Side-chain swaps in a nanobody against a phage tail completion protein

The target is the tail completion protein of an uncultured Caudovirales phage.

Target sequence: MAGIFTDAIDTVAASLTALGLKPVTDPRNARPLTVFIELPSFESFGANPTSKVSDVTIVIRVLGAPPGNQDSTDYILGVVDTILGSDIAVINGQPSIATVGSQDLPCYDLTVKLTATL

Starting nanobody, numbered sequentially along its chain: EVQLVESGGGLVQPGGSLTLSCAASGSTSSLSTMAWYRQAPGKKRELVAGILVIGNTYYMDSVKGRFTISRDNAKNSVYLQMNSLRAEDTAVYYCAADDLYDDEPYPYWGQGTLVTVSS

Co-folded model of the target and the binder:
Amino acid sequence: MAGIFTDAIDTVAASLTALGLKPVTDPRNARPLTVFIELPSFESFGANPTSKVSDVTIVIRVLGAPPGNQDSTDYILGVVDTILGSDIAVINGQPSIATVGSQDLPCYDLTVKLTATL
Amino acid sequence: EVQLVESGGGLVQPGGSLTLSCAASGSTSSLSTMAWYRQAPGKKRELVAGILVIGNTYYMDSVKGRFTISRDNAKNSVYLQMNSLRAEDTAVYYCAADDLYDDEPYPYWGQGTLVTVSS
């Protein structure tokens, strides 16, 4: 049985794949026109010793292409629209810049929430 | 495994038009983004245009408005319509495809097709 964080990553990756988007989990493979999945964070409902983790949060980064131009922005927003129209539980989104190697890529960060039960 | 085969390159006058085609064969159900790259002599390979399986597109600035990428998912083919060609568009054009399940981006490449824009 994989842990809840690995399961959360796999769930998000599978959902992105079902939309025809390329998920990337290894930072060395982050490339323009992919979606990078960051490591999860979590919150607990309190000091319950038998169910410490109930909400897992994952930021996914929709990567554009350099330089940050209008076409890269249009591409990013089209992908964001696709994700927002899906079953992926996005709770927050913000434009950002992703540093990949020595290059800055325009990107859009979406925060996804998953419910985990132990 | 996926194999990509480009066609449609050739010699064309400035201001002319050319259509490049790329056919994918093999285990194509896992393909995601398909793209055209180009490499001129003595220069780095550069991304020209990309298209997701769902139709979202990207173009480099110098070709926007002149080139159109399109995709036929039923035929596993991608096309690059090149209009208003300029001498600086002279390059070997490569079809590339990303795989949804392979961590390595753009694992598949064609052999390239030469486009020469010259009087």

All structures and outcomes here are computed predictions, not measurements.

Variant 1. With the starting nanobody as the template, what does Y58→R/Y59→N do? In the binder's CDR2, Y58 rests against target L33, A65, D71 and S72, and the Y59 backbone hydrogen-bonds to target D71.

Result: A predicted loss, so the template stays. No reliable bound arrangement emerges, leaving no new contacts to inspect. Arginine may suit the partly nonpolar site less than tyrosine does.

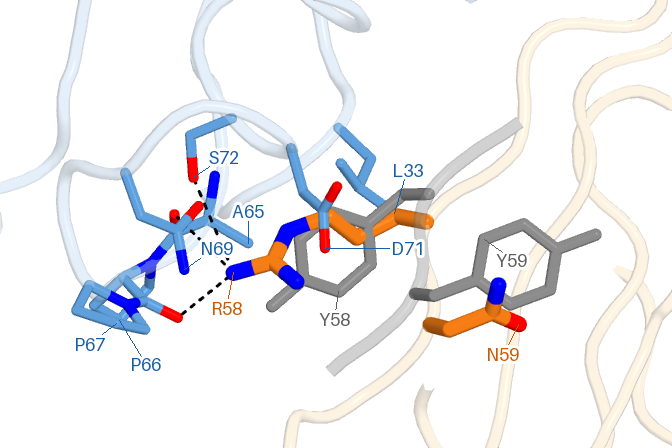
Y58→R/Y59→N near target L33, A65, D71 and S72, with old side chains gray, new ones orange and target residues blue. The close-ups each come from a single predicted structure, whose polar contacts are dashed; only those that persist from model to model count as bonds in the text.

Variant 2. How does N56→V/D103→S fare? CDR2's N56 lies against target Y75 and hydrogen-bonds to the target G78 backbone, while the backbone of CDR3's D103 bonds to target N29.

Result: It comes out ahead in the prediction and becomes the template. V56 nestles against target Y75 and G78, S103 keeps the backbone bond, and binder D98 adds a salt bridge to target R31. A nonpolar side chain plausibly suits this helix face, though either swap could be responsible.

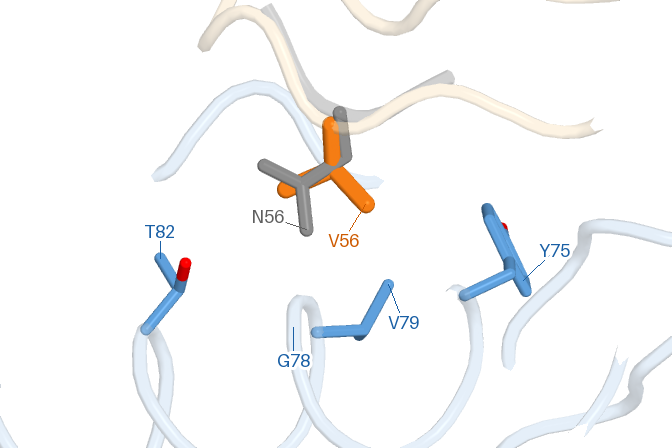
N56→V beside target Y75, G78, V79 and T82.

Variant 3. What follows from V53→S/L100→P? V53 in CDR2 touches target G20, and L100 in CDR3 covers target T17, G20 and L21.

Result: The predicted loss is large, and the binder cannot be placed with confidence. Proline may distort CDR3, or serine may give up a useful nonpolar contact.

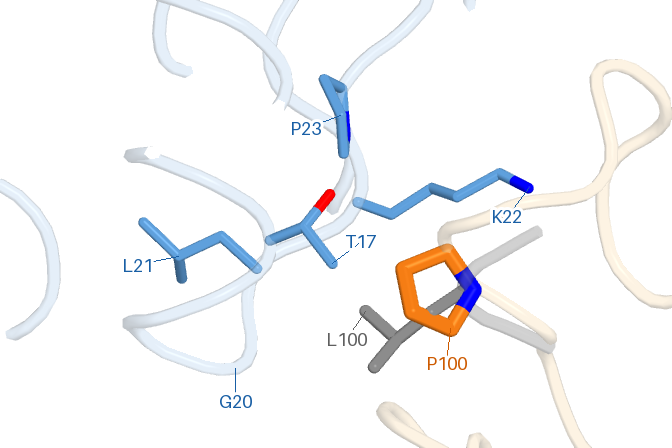
L100→P near target T17, G20 and L21.

Variant 4. Where does V56→N/D98→E/P107→D land? Binder V56 meets target Y75 and G78. In CDR3, D98 forms salt bridges with target K22 and R31, while P107 has no consistent partner.

Result: Behind the template in the prediction. N56 only grazes the helix, and E98 still touches target K22 but loses the salt bridges. New bonds, including a salt bridge from D107 to target K22, apparently do not compensate. As in variant 2, the design with valine at 56 is favored.

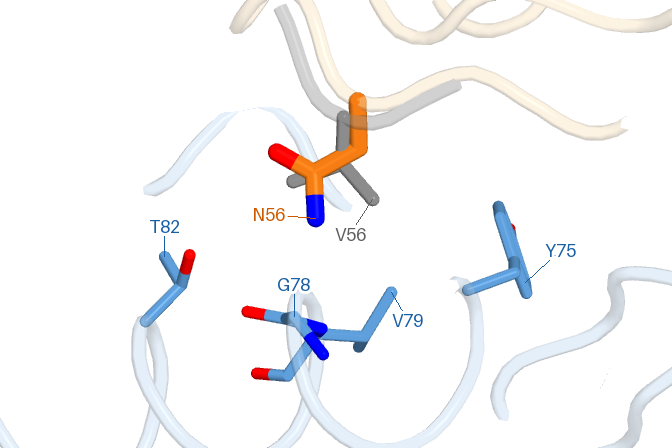
V56→N beside target Y75, G78, V79 and T82.

Variant 5. What is the effect of V53→P/Y106→K? Binder V53 sits against target G20, and Y106 in CDR3 just brushes target R31.

Result: A predicted gain, and both swaps are carried forward. P53 stays against target G20, while K106 makes no lasting contact. Binder S32 gains a hydrogen bond to the target G20 backbone, and the P105 backbone gains one to target R31, but D98 loses its bridge to target K22 and S103 its bond to target N29. These trades give no clear explanation, though proline may steady CDR2.

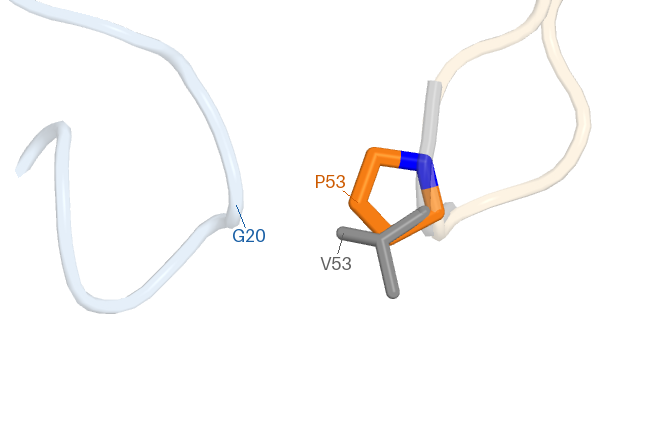
V53→P next to target G20.

Variant 6. How does Y58→T/Y59→E compare with the template? Binder Y58 now spans target L33, A65, D71, S72 and Y75, and Y59 touches target D71 and bonds to it through the backbone.

Result: It falls far behind in the prediction. T58 reaches only target L33 and Y75, and E59 loses the bond. Threonine may leave the site underfilled, and glutamate may be repelled by target D71.

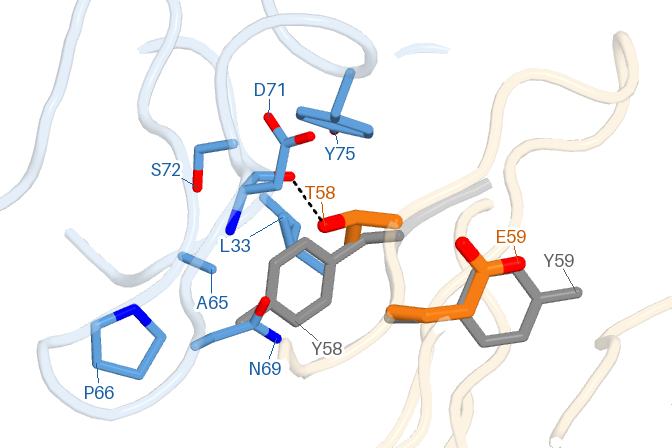
Y58→T/Y59→E near target L33, N69, D71 and Y75.

Variant 7. What happens with Y58→K/Y101→R? Binder Y58 occupies that same site, and Y101 in CDR3 leans on target T17.

Result: A large predicted loss. K58 reaches all of tyrosine's partners, while R101 leaves target T17 and skims target K22. Keeping the same neighbors need not mean suiting them: lysine may bury a charge, and arginine brings like charges together.

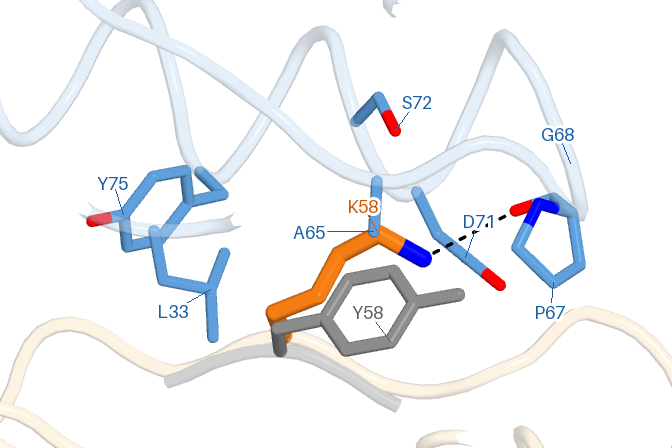
Y58→K among target L33, A65, D71, S72 and Y75.

Variant 8. What about Y58→L/Y101→S? The same binder tyrosines are replaced, one lying between target L33 and the D71 to Y75 stretch, the other on target T17.

Result: The prediction is about level, and the template is kept. L58 holds target L33, S72 and Y75, and S101 has no regular contact. Framework residues E46 and D61 gain hydrogen bonds to target N69, while K64 loses its bridge to target D71. Set beside variant 7, this suggests that these positions tolerate uncharged replacements more readily.

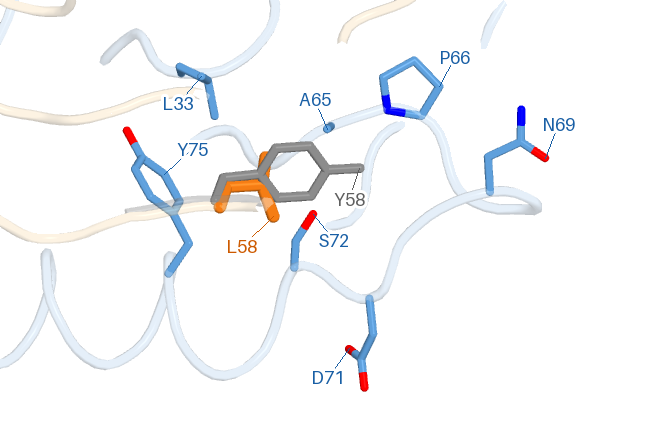
Y58→L near target L33, S72 and Y75.

Variant 9. How does G50→D/D99→L/P107→S turn out? G50 in CDR2 lies at the edge of target L33. In CDR3, the D99 backbone bonds to target K22, and P107 now rests on target R31.

Result: Far behind in the prediction, with no dependable model of the complex. An acid crowded against target L33 is a plausible cause, but the other swaps cannot be excluded.

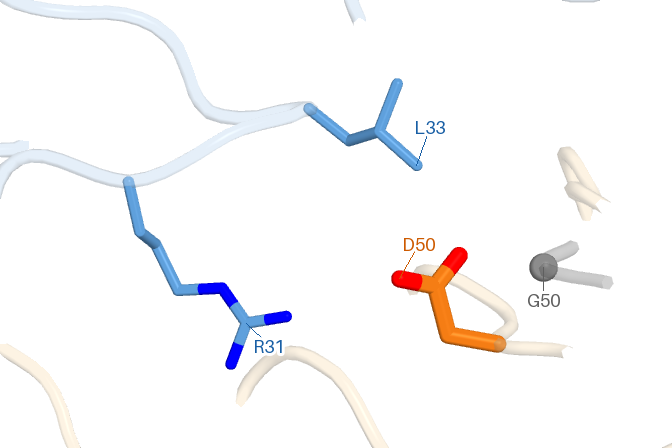
G50→D near target R31 and L33.

Variant 10. What does V56→T/D102→T/K106→Y bring? Binder V56 contacts target Y75 and G78, the backbone of CDR3's D102 bonds to target K22, and K106 has no settled partner.

Result: A predicted loss. T56 keeps target Y75 but loses G78, T102 adds a hydrogen bond to target K22, and Y106 makes only glancing contact. Threonine resembles valine in shape, so its hydroxyl may be unwelcome on the helix, although that swap is not tested alone.

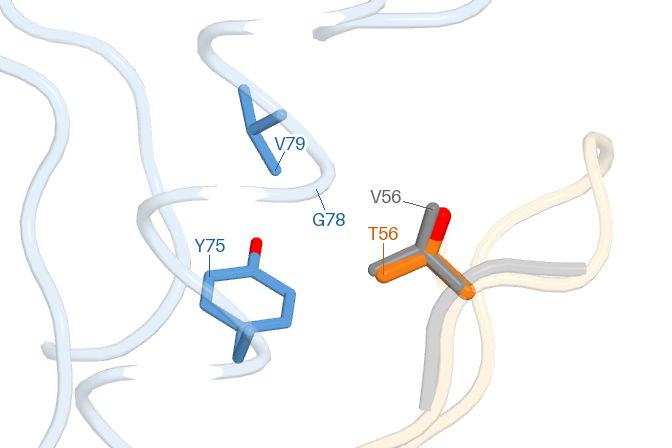
V56→T beside target Y75, G78 and V79.

Variant 11. Where does G50→H/L100→I/D102→N stand? Binder G50 scarcely meets target L33, L100 lies across target T17, G20 and L21, and the D102 backbone bonds to target K22.

Result: It comes out far behind in the prediction. H50 presses on target L33, but binder L47 loses that contact and L52 loses target L21. I100 shifts from target G20 toward K22, and N102 keeps the backbone bond. Together with variant 9, this hints that position 50 has little room for a side chain.

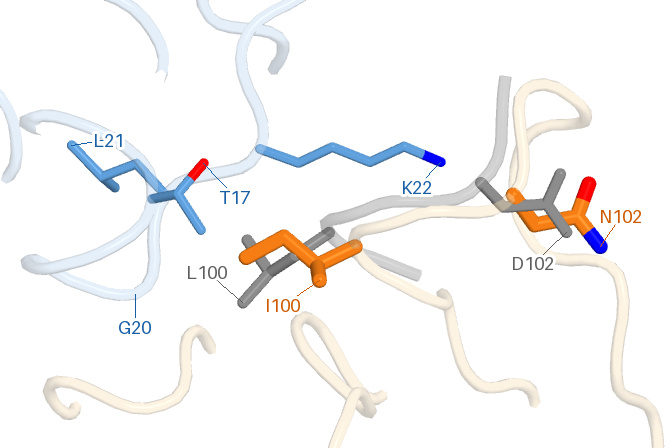
L100→I/D102→N near target T17, G20, L21 and K22.

Variant 12. What comes of T33→V/D99→N/D102→T? The binder's T33, in CDR1, touches the target's L33, while D99 and D102 both bond to target K22 through their backbones.

Result: A predicted gain makes this the template. V33 and N99 keep the old contacts, and T102 moves onto target P23. Binder S32 and Y101 gain hydrogen bonds with target K22, though Y101 leaves target T17. Valine may match the target leucine better than threonine does. D102→T also appears in variant 10, so it does not guarantee a gain.

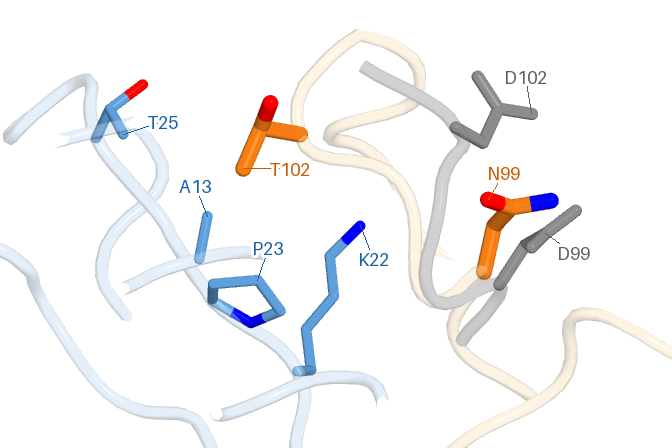
D102→T/D99→N near target A13, K22, P23 and T25, with the old binder laid onto the new pose.

Variant 13. How does L52→Y/Y101→D perform? L52 in CDR2 sits against target L21 and Y75, and the binder's Y101 backbone bonds to target K22.

Result: It trails the template in the prediction. Y52 additionally reaches target G20 and V79 and hydrogen-bonds to target Y75 and the L33 backbone, while D101 keeps the backbone bond. The richer contacts do not explain the loss; a new charge at 101 or crowding at 52 might.

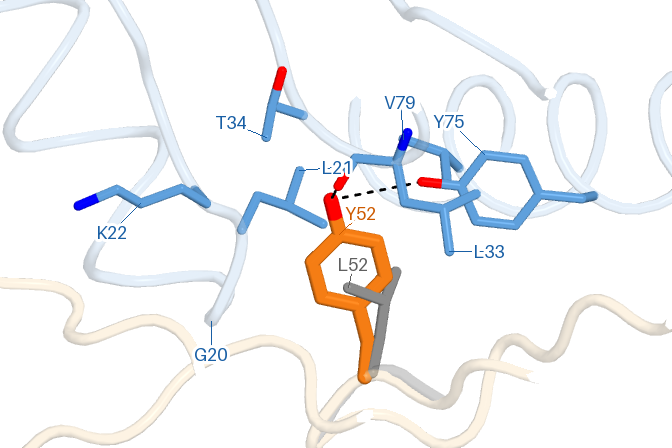
L52→Y among target G20, L21, L33, Y75 and V79.

Variant 14. What does N99→D/P107→D do? The binder's N99 backbone bonds to target K22, and P107 lies against target R31.

Result: Essentially no predicted change, so the template stands. D99 keeps the backbone bond, and D107 adds a salt bridge to target R31. The cost of pulling charged groups from water may offset their attraction.

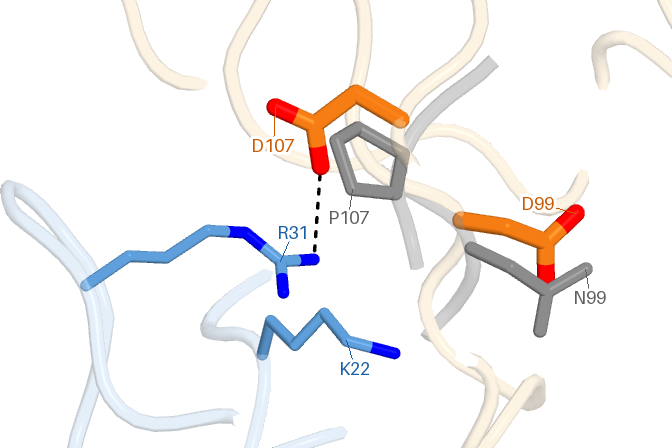
P107→D/N99→D near target K22 and R31.

Variant 15. How does D98→E/L100→A fare? Binder D98 touches target K22 and pairs with target R31, while L100 contacts target T17 and G20.

Result: It comes out ahead in the prediction and takes over as the template. E98 preserves aspartate's contacts, and A100 both touches target T17 and bonds to it through the backbone. Binder Y101 returns to target T17, and S32 adds a bond to the target L21 backbone. The smaller alanine may let the loop settle closer, though glutamate could also contribute.

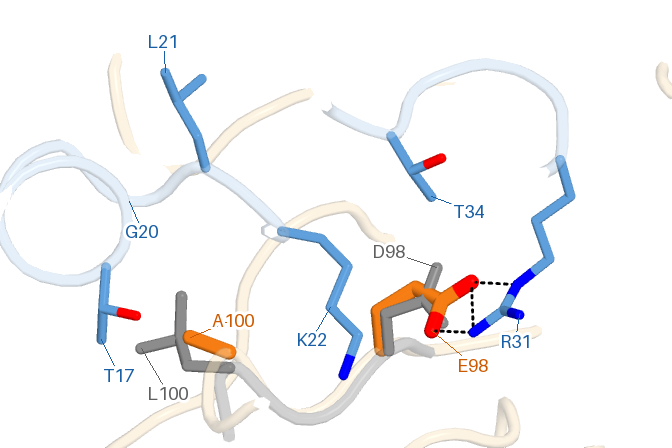
L100→A/D98→E near target T17, G20, K22 and R31.

Variant 16. What happens with Y101→R/P107→N? Binder Y101 rests on target T17 and bonds through its backbone to target K22, and P107 meets target R31.

Result: A large predicted loss. N107 hydrogen-bonds to target R31, but R101 finds no stable partner, and binder S32, A100 and E104 lose bonds to target L21, T17 and K22, respectively. As in variant 7, arginine may be repelled by target K22, unsettling the loop.

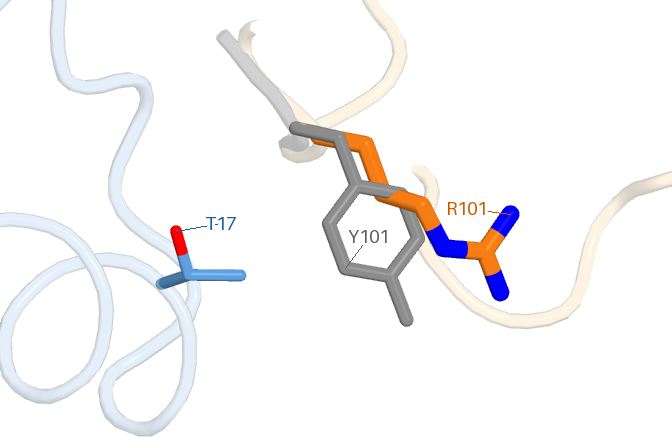
Y101→R beside target T17.

The best design overall is variant 15, far ahead of the start in the prediction and with a confidently modeled interface. It carries T33→V/V53→P/N56→V/D98→E/D99→N/L100→A/D102→T/D103→S/Y106→K.

Final sequence: EVQLVESGGGLVQPGGSLTLSCAASGSTSSLSVMAWYRQAPGKKRELVAGILPIGVTYYMDSVKGRFTISRDNAKNSVYLQMNSLRAEDTAVYYCAAENAYTSEPKPYWGQGTLVTVSS

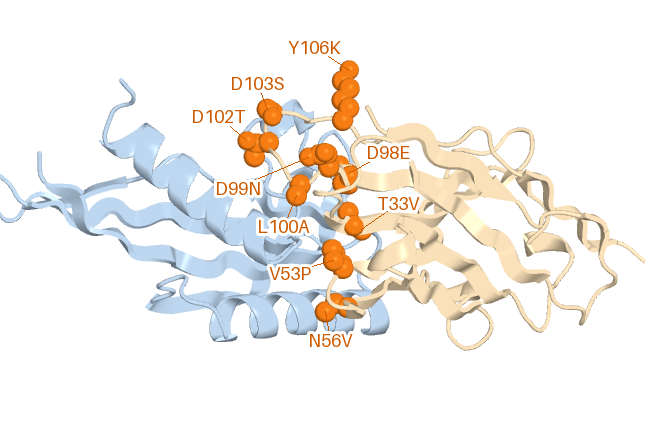
The whole final complex, with the target pale blue, the binder pale orange and side chains that differ from the start as orange spheres.

The predictions favor a largely nonpolar binder surface over target L33 and the helix bearing Y75. Binder V33, L47 and Y58 gather around that leucine, L52, I54 and V56 line the helix, and P53 meets target G20. Position 58 appears to need a sizable uncharged side chain, tyrosine or leucine, and 56 does better with valine than with asparagine or threonine. At the rim, framework K64 pairs with target D71 and D74.

Along target T17 to K22, the predictions favor hydrogen bonds involving backbone atoms, made by binder S32, N99, A100, Y101 and E104, with a small side chain at 100 and tyrosine at 101. An acid at 98 pairs with target R31, which binder P105 and P107 also engage.

Since swaps are always tested in groups, individual preferences remain inferences. With that caution, the predictions disfavor aspartate or histidine in place of G50, positive charge at 58 or 101, proline or isoleucine at 100, and replacing Y58 and Y59 together with polar residues.